The site on the bacterial putative peroxiredoxin Bcp posed a problem of mixed chemistry. Its strands and loops placed phenylalanine, methionine, proline and valine among lysine and arginine, so a binder had to cover nonpolar surface while accommodating nearby positive charges.

The target sequence was: MLKVGNKAPAFCAFNQDDTEICLRDIVGNWIVLYFYPKDMTPGCTTQACDFTANLYKFDNLKATVIGVSPDDSAKHRKFIEKYDLAITLLADEDKKMAQDYGVWQLKKFMGKEFMGVVRTTFIINPKGEIAAIWDKVSVRAKKSIKGEKIEILHVHEVEKKLEELQNEFK

The starting design, a helical minibinder of 63 residues, was: GEEELGRKMLRNLRNGMTPEELVDWAAQYQAENRFDEADADAAIQYISGKSRDELLEFLKQFQ

A model of the two together, with the target as the first chain:
Amino acid sequence: MLKVGNKAPAFCAFNQDDTEICLRDIVGNWIVLYFYPKDMTPGCTTQACDFTANLYKFDNLKATVIGVSPDDSAKHRKFIEKYDLAITLLADEDKKMAQDYGVWQLKKFMGKEFMGVVRTTFIINPKGEIAAIWDKVSVRAKKSIKGEKIEILHVHEVEKKLEELQNEFK
Amino acid sequence: GEEELGRKMLRNLRNGMTPEELVDWAAQYQAENRFDEADADAAIQYISGKSRDELLEFLKQFQ
């Protein structure tokens, strides 16, 4: 299992435009790398839209936002087009990235066991090291504070942590 | 809970809902009924890509 301080596992995967993206080509920047189960589903759509709507904040922090799922490049392209997404999506069809990052795990549904993606977000620093991990992400968490329900957006938690990490990074 | 989800999925398939429509319906049903997100993700991952016959066989436990 990956921990903060570990070297981020290397990867090469095709994006929505059938362009190969490798970690070695983007190391030197801050990277938000998030794994999600499947294009077009409500949770995954909300997550991608939240990152897109807040992308200017990540751009200002000079960070690249990348989503990863087992869907192929053609499905990613349709997902981006349908929801006007602005983030990069990588096709992890063979689940190698999910396995290397430790997010391909045993799941259960109605008595059946199977392997699947755990919704997980990593921040990778410019040295290629894991700087933050959110496992079993709740895309929009609901909390009661002083009797009122509020939503806490995962994207806002990621942005806040990235800013803190950058302030500490030398 | 999960038993009610299973019964409704079976009913929807029998009433002509396609497997792809069932995935979308199940995701919405789980969100509206405040299912745990990890459990909801597992459900969607399991049923995605299965044929009508595979889903009917799986869900007959809720007949």

All structures and binding effects described here were inferred by computation, and none was observed experimentally. Each candidate was made from, and compared with, the best design so far, termed the template. Mutations always refer to the binder.

The first candidate, D41E with Y46V, was predicted to be strongly detrimental to binding. In helix 3 of the template, D41 formed a salt bridge with target R119 and touched target P37, while Y46 lay against target F109, K112 and F114. The candidate could not be placed reliably on the target, so its contacts were unknown. Lengthening the acid, removing the ring or both could have been responsible.

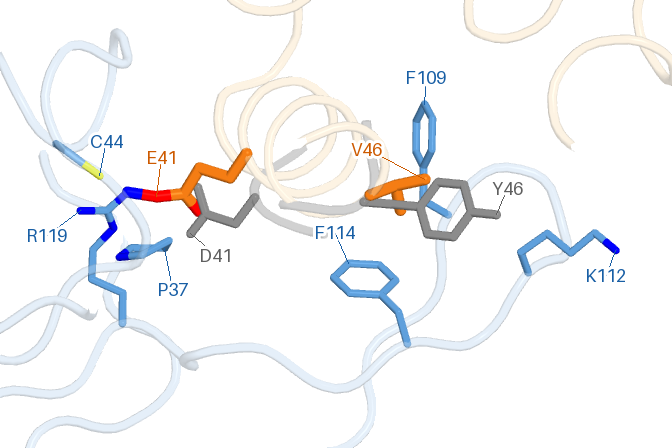
Y46V and D41E are shown with target P37, F109, K112, F114 and R119, with old side chains in gray, new ones in orange and target residues in blue. Only one of the repeated predictions is pictured each time, with dashes for its possible hydrogen bonds; the text counts only contacts that most of the models share.

E37F, also in helix 3, appeared in the model to impair binding. The glutamate had hydrogen-bonded to target S138 and the backbone of V139. Phenylalanine rested against target G43 and V139 but could form no such bonds, and binder L5 and A42 lost contacts elsewhere, suggesting that the ring fitted this loop poorly.

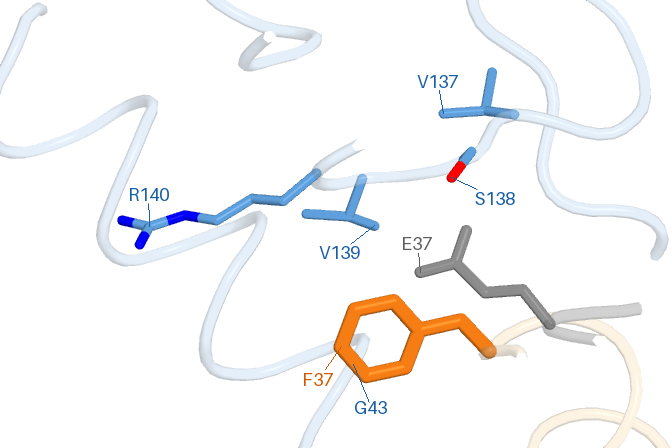
E37F is shown beside target G43, S138 and V139.

Adding A43G to helix 3 was expected to make binding tighter. The alanine had packed against target F109, whereas glycine hardly reached it, and binder E37 lost its hydrogen bond to target V139. These losses did not explain the gain, although removing the methyl group may have eased crowding near the ring. This candidate became the template.

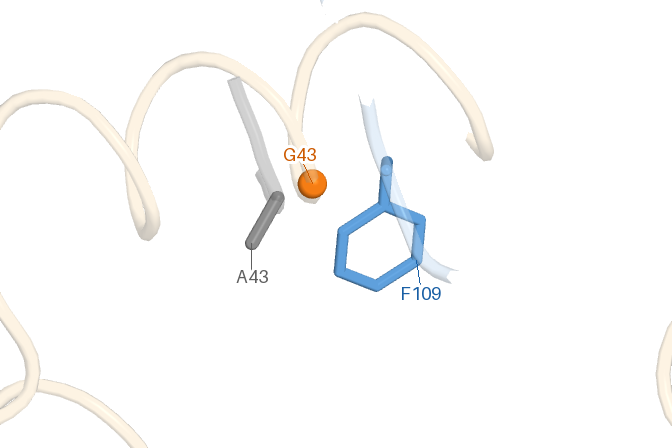
A43G is shown next to target F109.

According to the prediction, A27I with F62M made the binder worse at holding the target. In helix 2, isoleucine touched target T41 as well as P42, and in helix 4, methionine kept the phenylalanine's contact with target M110. The contacts revealed no clear cause, and neither mutation was tested alone.

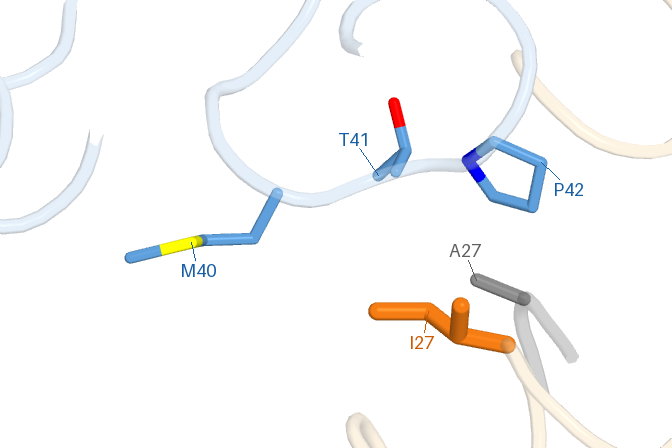
A27I is shown with target M40, T41 and P42.

F62L alone was computed to be unfavorable relative to the template. Leucine still met target M110, and binder E37 even regained its bond to the target V139 backbone. Since both candidates lacking F62 fared worse, its aromatic face probably suited the target's methionine better than a nonaromatic chain did.

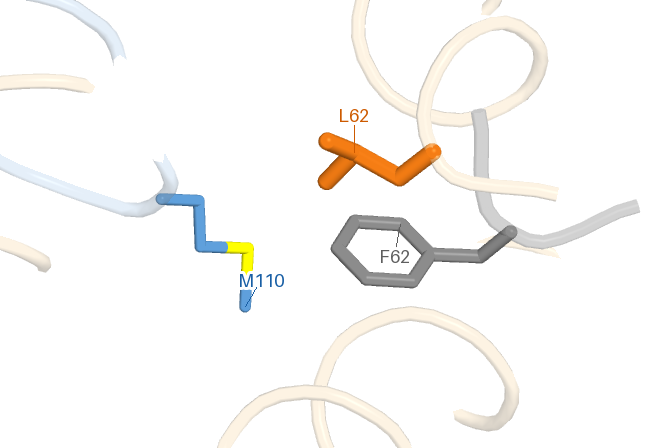
F62L is shown at target M110, with the old binder laid onto the new pose.

Q30M with E37Q appeared to improve the modelled binding. Binder position 30, in helix 2, only grazed target F109 before and after. E37 had made little contact in this template, whereas Q37 packed against target V139 and hydrogen-bonded to its backbone. A neutral amide can pair with backbone without the cost of burying a charge, although M30 may also have contributed. Both mutations were carried forward.

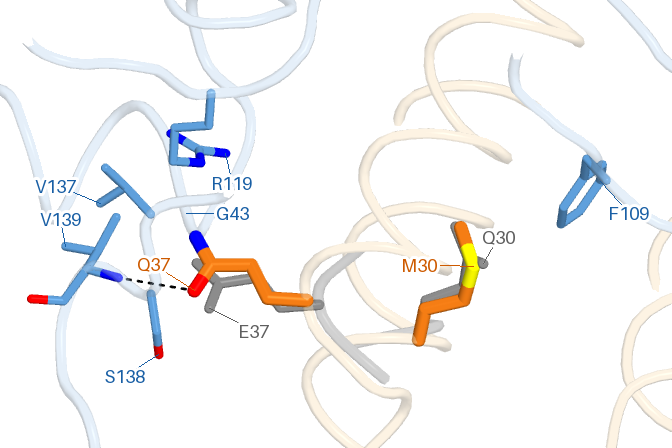
E37Q and Q30M are shown with target F109, S138 and V139.

Introducing Y46I and F58W was predicted to make binding much weaker. Isoleucine retained the tyrosine's target partners, F109, K112 and F114. In helix 4, tryptophan gained a hydrogen bond to the target M110 backbone but gave up F109, and binder Q37 lost its hold on target V139. The altered shapes may have changed how the binder sat on the strands, at a cost to the loop contact.

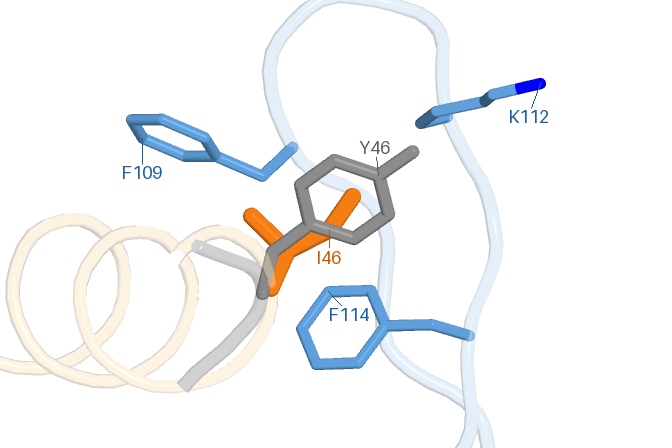
Y46I is shown among target F109, K112 and F114.

By the prediction, A27Y with Q45S left the binder no better or worse at holding the target, and the template was retained. Binder Q45, in helix 3, had contacted target P37, F114, G116 and V117 and hydrogen-bonded to the V117 backbone, while serine only skimmed P37 and F114. Binder Y27 covered target P42 and G43 in place of the alanine's contact with T41, which may have offset the loss.

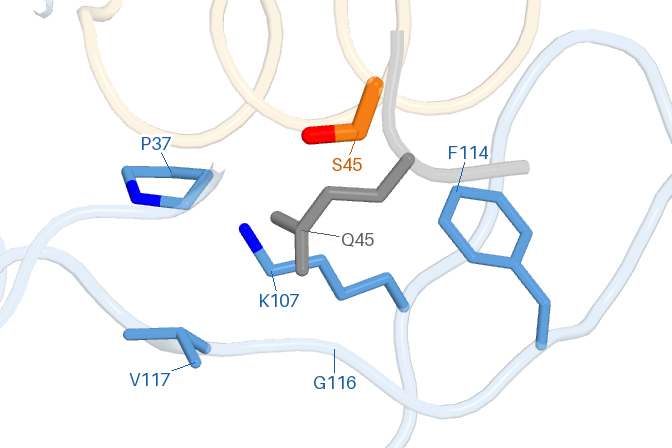
Q45S is shown with target P37, F114, G116 and V117.

Q45A with Y46E was computed to be highly detrimental to binding. The binder shifted, with A45 contacting target K38 instead of the glutamine's partners, and E46 keeping only target F114. Shortening one side chain while replacing its aromatic neighbor with a charge probably removed too much of the packing that positioned helix 3.

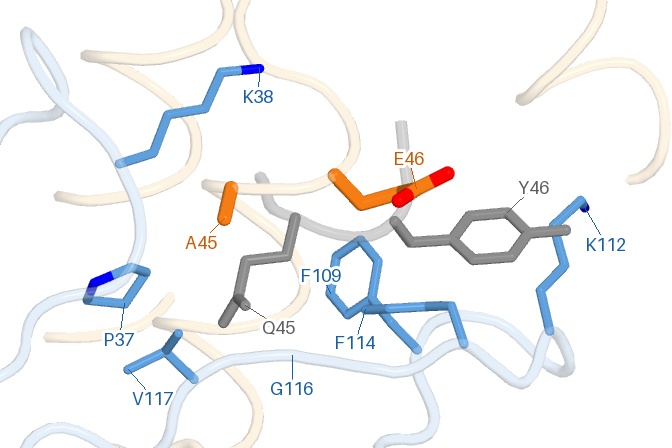
Q45A and Y46E are shown with target K38, F109, F114 and V117.

A42L appeared in the model to impair binding severely. The alanine, in helix 3, had fitted against target K107 and F114, but leucine touched only K107. That a larger side chain made less contact suggested a space too tight for its branched bulk.

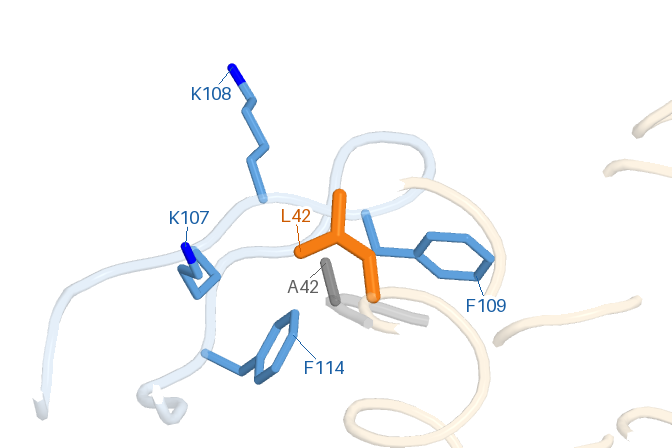
A42L is shown beside target K107, F109 and F114.

With Q37S and Q45E added, binding was expected to be about the same, and neither was kept. Binder S37 touched target S138 instead of bonding to V139. Binder E45 lost the hydrogen bond to target V117 but stayed against P37 and F114 and formed a salt bridge with K107. That charge pair, and a new backbone hydrogen bond from binder S48 to target K38, may have compensated.

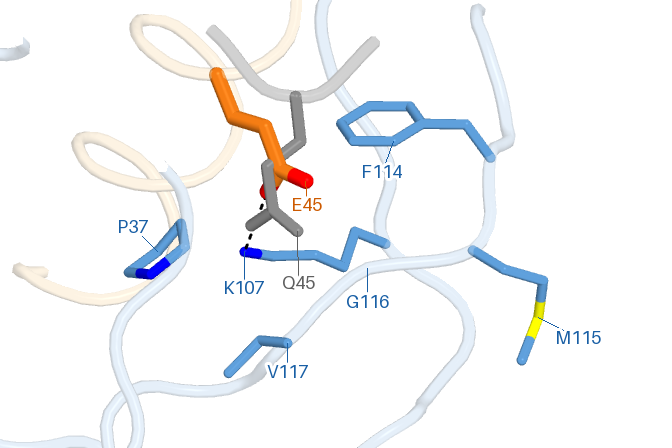
Q45E is shown with target P37, K107, F114 and V117.

According to the prediction, D39F with I47L made the binder better at holding the target. Both helix 3 positions had scarcely reached target F109. Now F39 packed against target F109 and M110, and L47 against F109, while binder M9 and A42 also gained contacts with this pair. Fuller nonpolar coverage plausibly outweighed the contacts lost by binder E2, V23 and A27. The mutations entered the template together, their separate contributions unresolved.

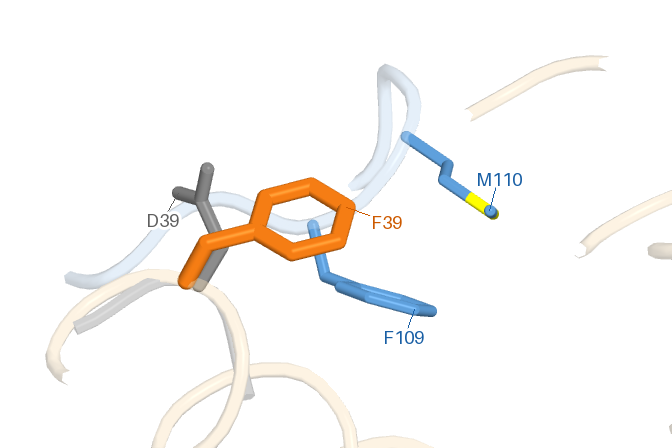
D39F is shown with target F109 and M110.

Q45M with F58I was predicted to be detrimental relative to this template. Methionine kept the glutamine's packing and added target K107, but lacked the hydrogen bond to target V117. Binder F58 had spanned target F109, M110 and K112, whereas isoleucine merely brushed M110. Either loss could have mattered.

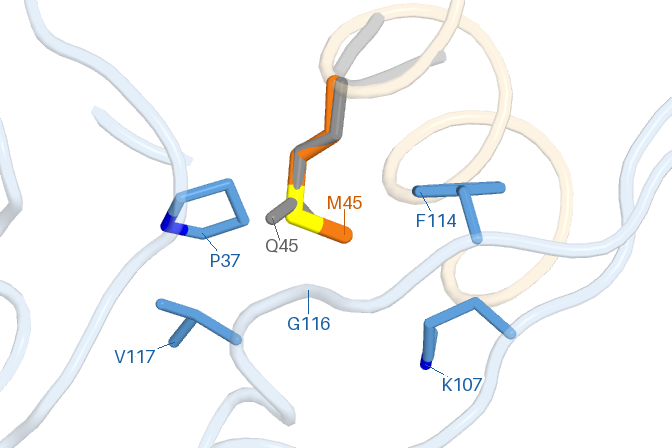
Q45M is shown among target P37, K107, F114, G116 and V117.

Q37F with Y46Q appeared to impair the computed binding greatly. Binder F37 lay against target S138 and V139 without the glutamine's backbone bond, and binder Q46 kept target F109 and F114 but lost K112. The result agreed with the earlier setbacks on placing a ring at binder position 37 or removing one at 46, without separating the two.

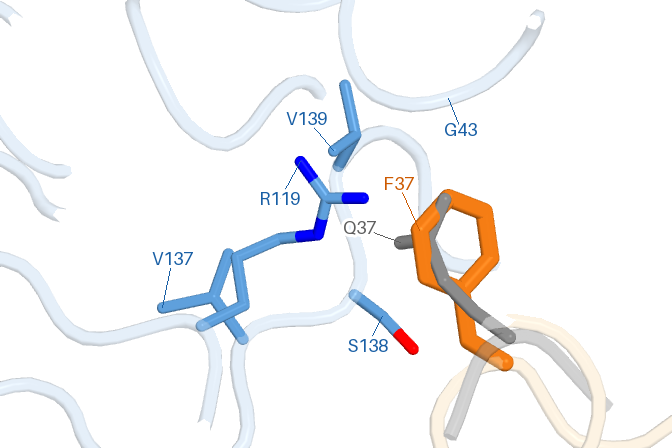
Q37F is shown near target V137, S138 and V139.

Adding M9V and A42D was expected to make binding weaker. In helix 1, the shorter valine lost the methionine's contact with target M110. Binder D42 gained a salt bridge with target K107 and kept F114, but both it and binder L47 lost target F109. The charge pair apparently did not repay the lost nonpolar packing.

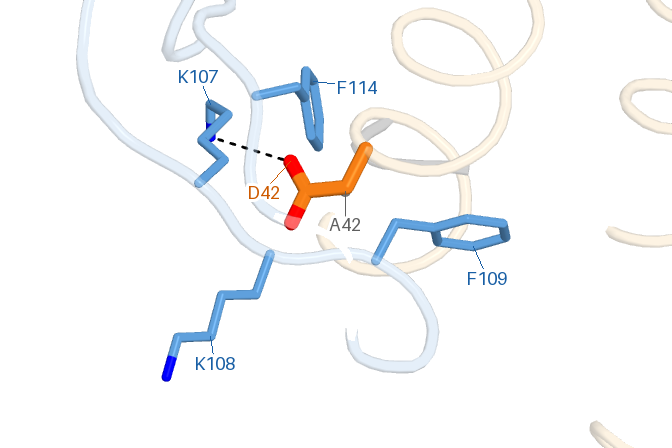
A42D is shown with target K107, F109 and F114.

In the prediction, S48Y made the binder neither better nor worse at holding the target, and it was not retained. The serine, in the loop after helix 3, had only grazed target K38, while tyrosine packed against K38 and T41. Binder M9 and Q37 lost packing on target M110 and V139, respectively, perhaps cancelling the benefit.

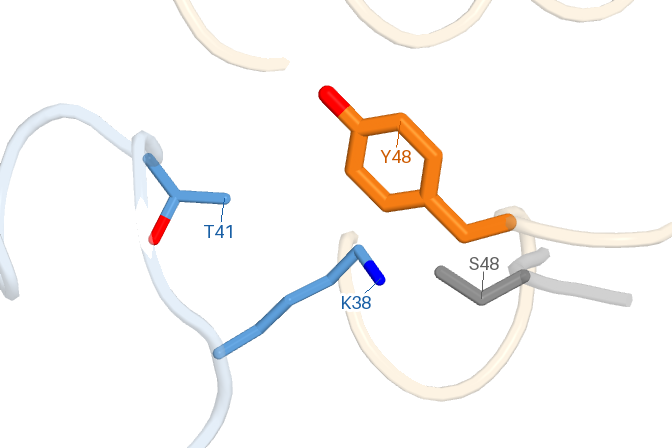
S48Y is shown beside target K38 and T41.

F58I alone was computed to be harmful to binding. Isoleucine again left target F109 and K112 and hardly met M110. Binder M9 and F39 also lost target M110, although binder E2 and L59 reached it. This mutation could therefore account for the earlier result with Q45M, probably because isoleucine lacked the ring's reach.

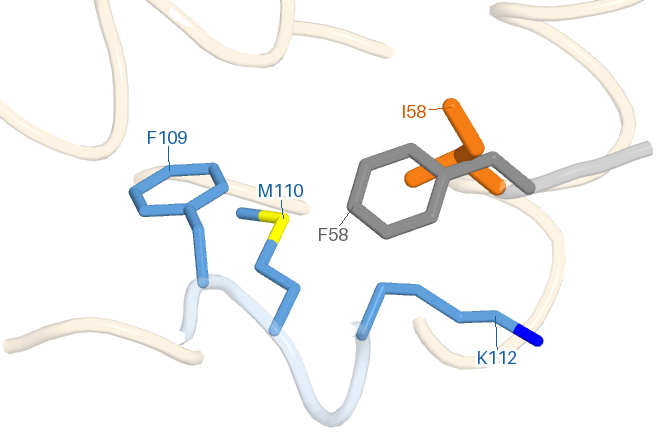
F58I is shown with target F109, M110 and K112.

Q37V with Y46F appeared to have no appreciable effect on modelled binding, and the template stood. Binder F46 preserved the contacts with target F109, K112 and F114, suggesting that the tyrosine hydroxyl was dispensable. Binder V37 lost target V139 and only skimmed R119 and V137, so the glutamine's hydrogen bond did not seem essential here.

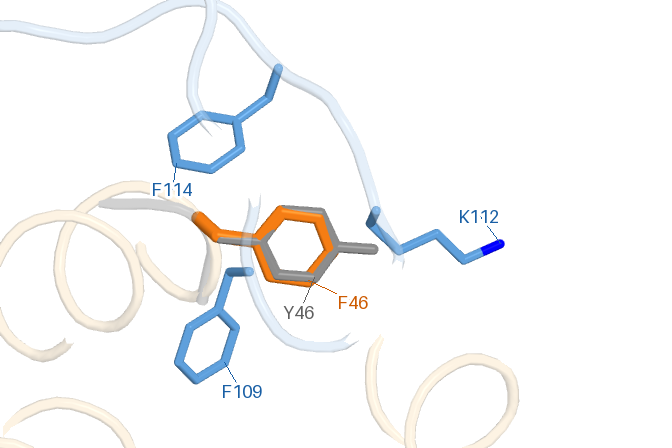
Y46F is shown among target F109, K112 and F114.

The best design overall carried Q30M, E37Q, D39F, A43G and I47L. It was predicted to bind far better than the starting design, with a confidently modelled interface.

Its sequence was: GEEELGRKMLRNLRNGMTPEELVDWAAQYMAENRFDQAFADAGIQYLSGKSRDELLEFLKQFQ

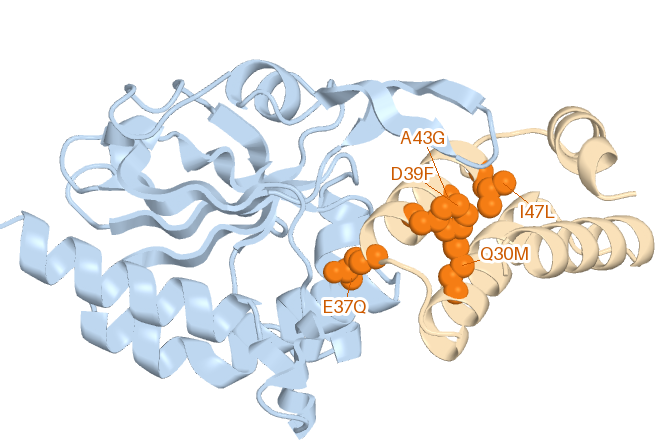
The final complex is shown with the target in pale blue, the binder in pale orange and side chains that differ from the start as orange spheres.

The predictions favored a binder that enclosed target F109, M110 and F114 in nonpolar side chains. Helix 3 carried most of the interface, with an aromatic ring at position 46 and the jointly introduced F39 and L47, supported by L5 and M9 in helix 1 and phenylalanines at 58 and 62 in helix 4. Small residues were preferred between the large ones, namely alanine at binder position 42 and glycine at 43.

Beside this patch, the favored design paired binder D41 with target R119, laid binder I44 against target K38 and T41, and directed binder Q37 and Q45 to the backbones of target V139 and V117. The glutamines were replaceable in some paired mutations, by serine or valine at 37 and serine or glutamate at 45. The predictions argued against phenylalanine at binder position 37, added bulk at 42 and aliphatic replacements at 58 or 62. Every candidate that lost the ring at 46 fared much worse, although each also carried a second mutation.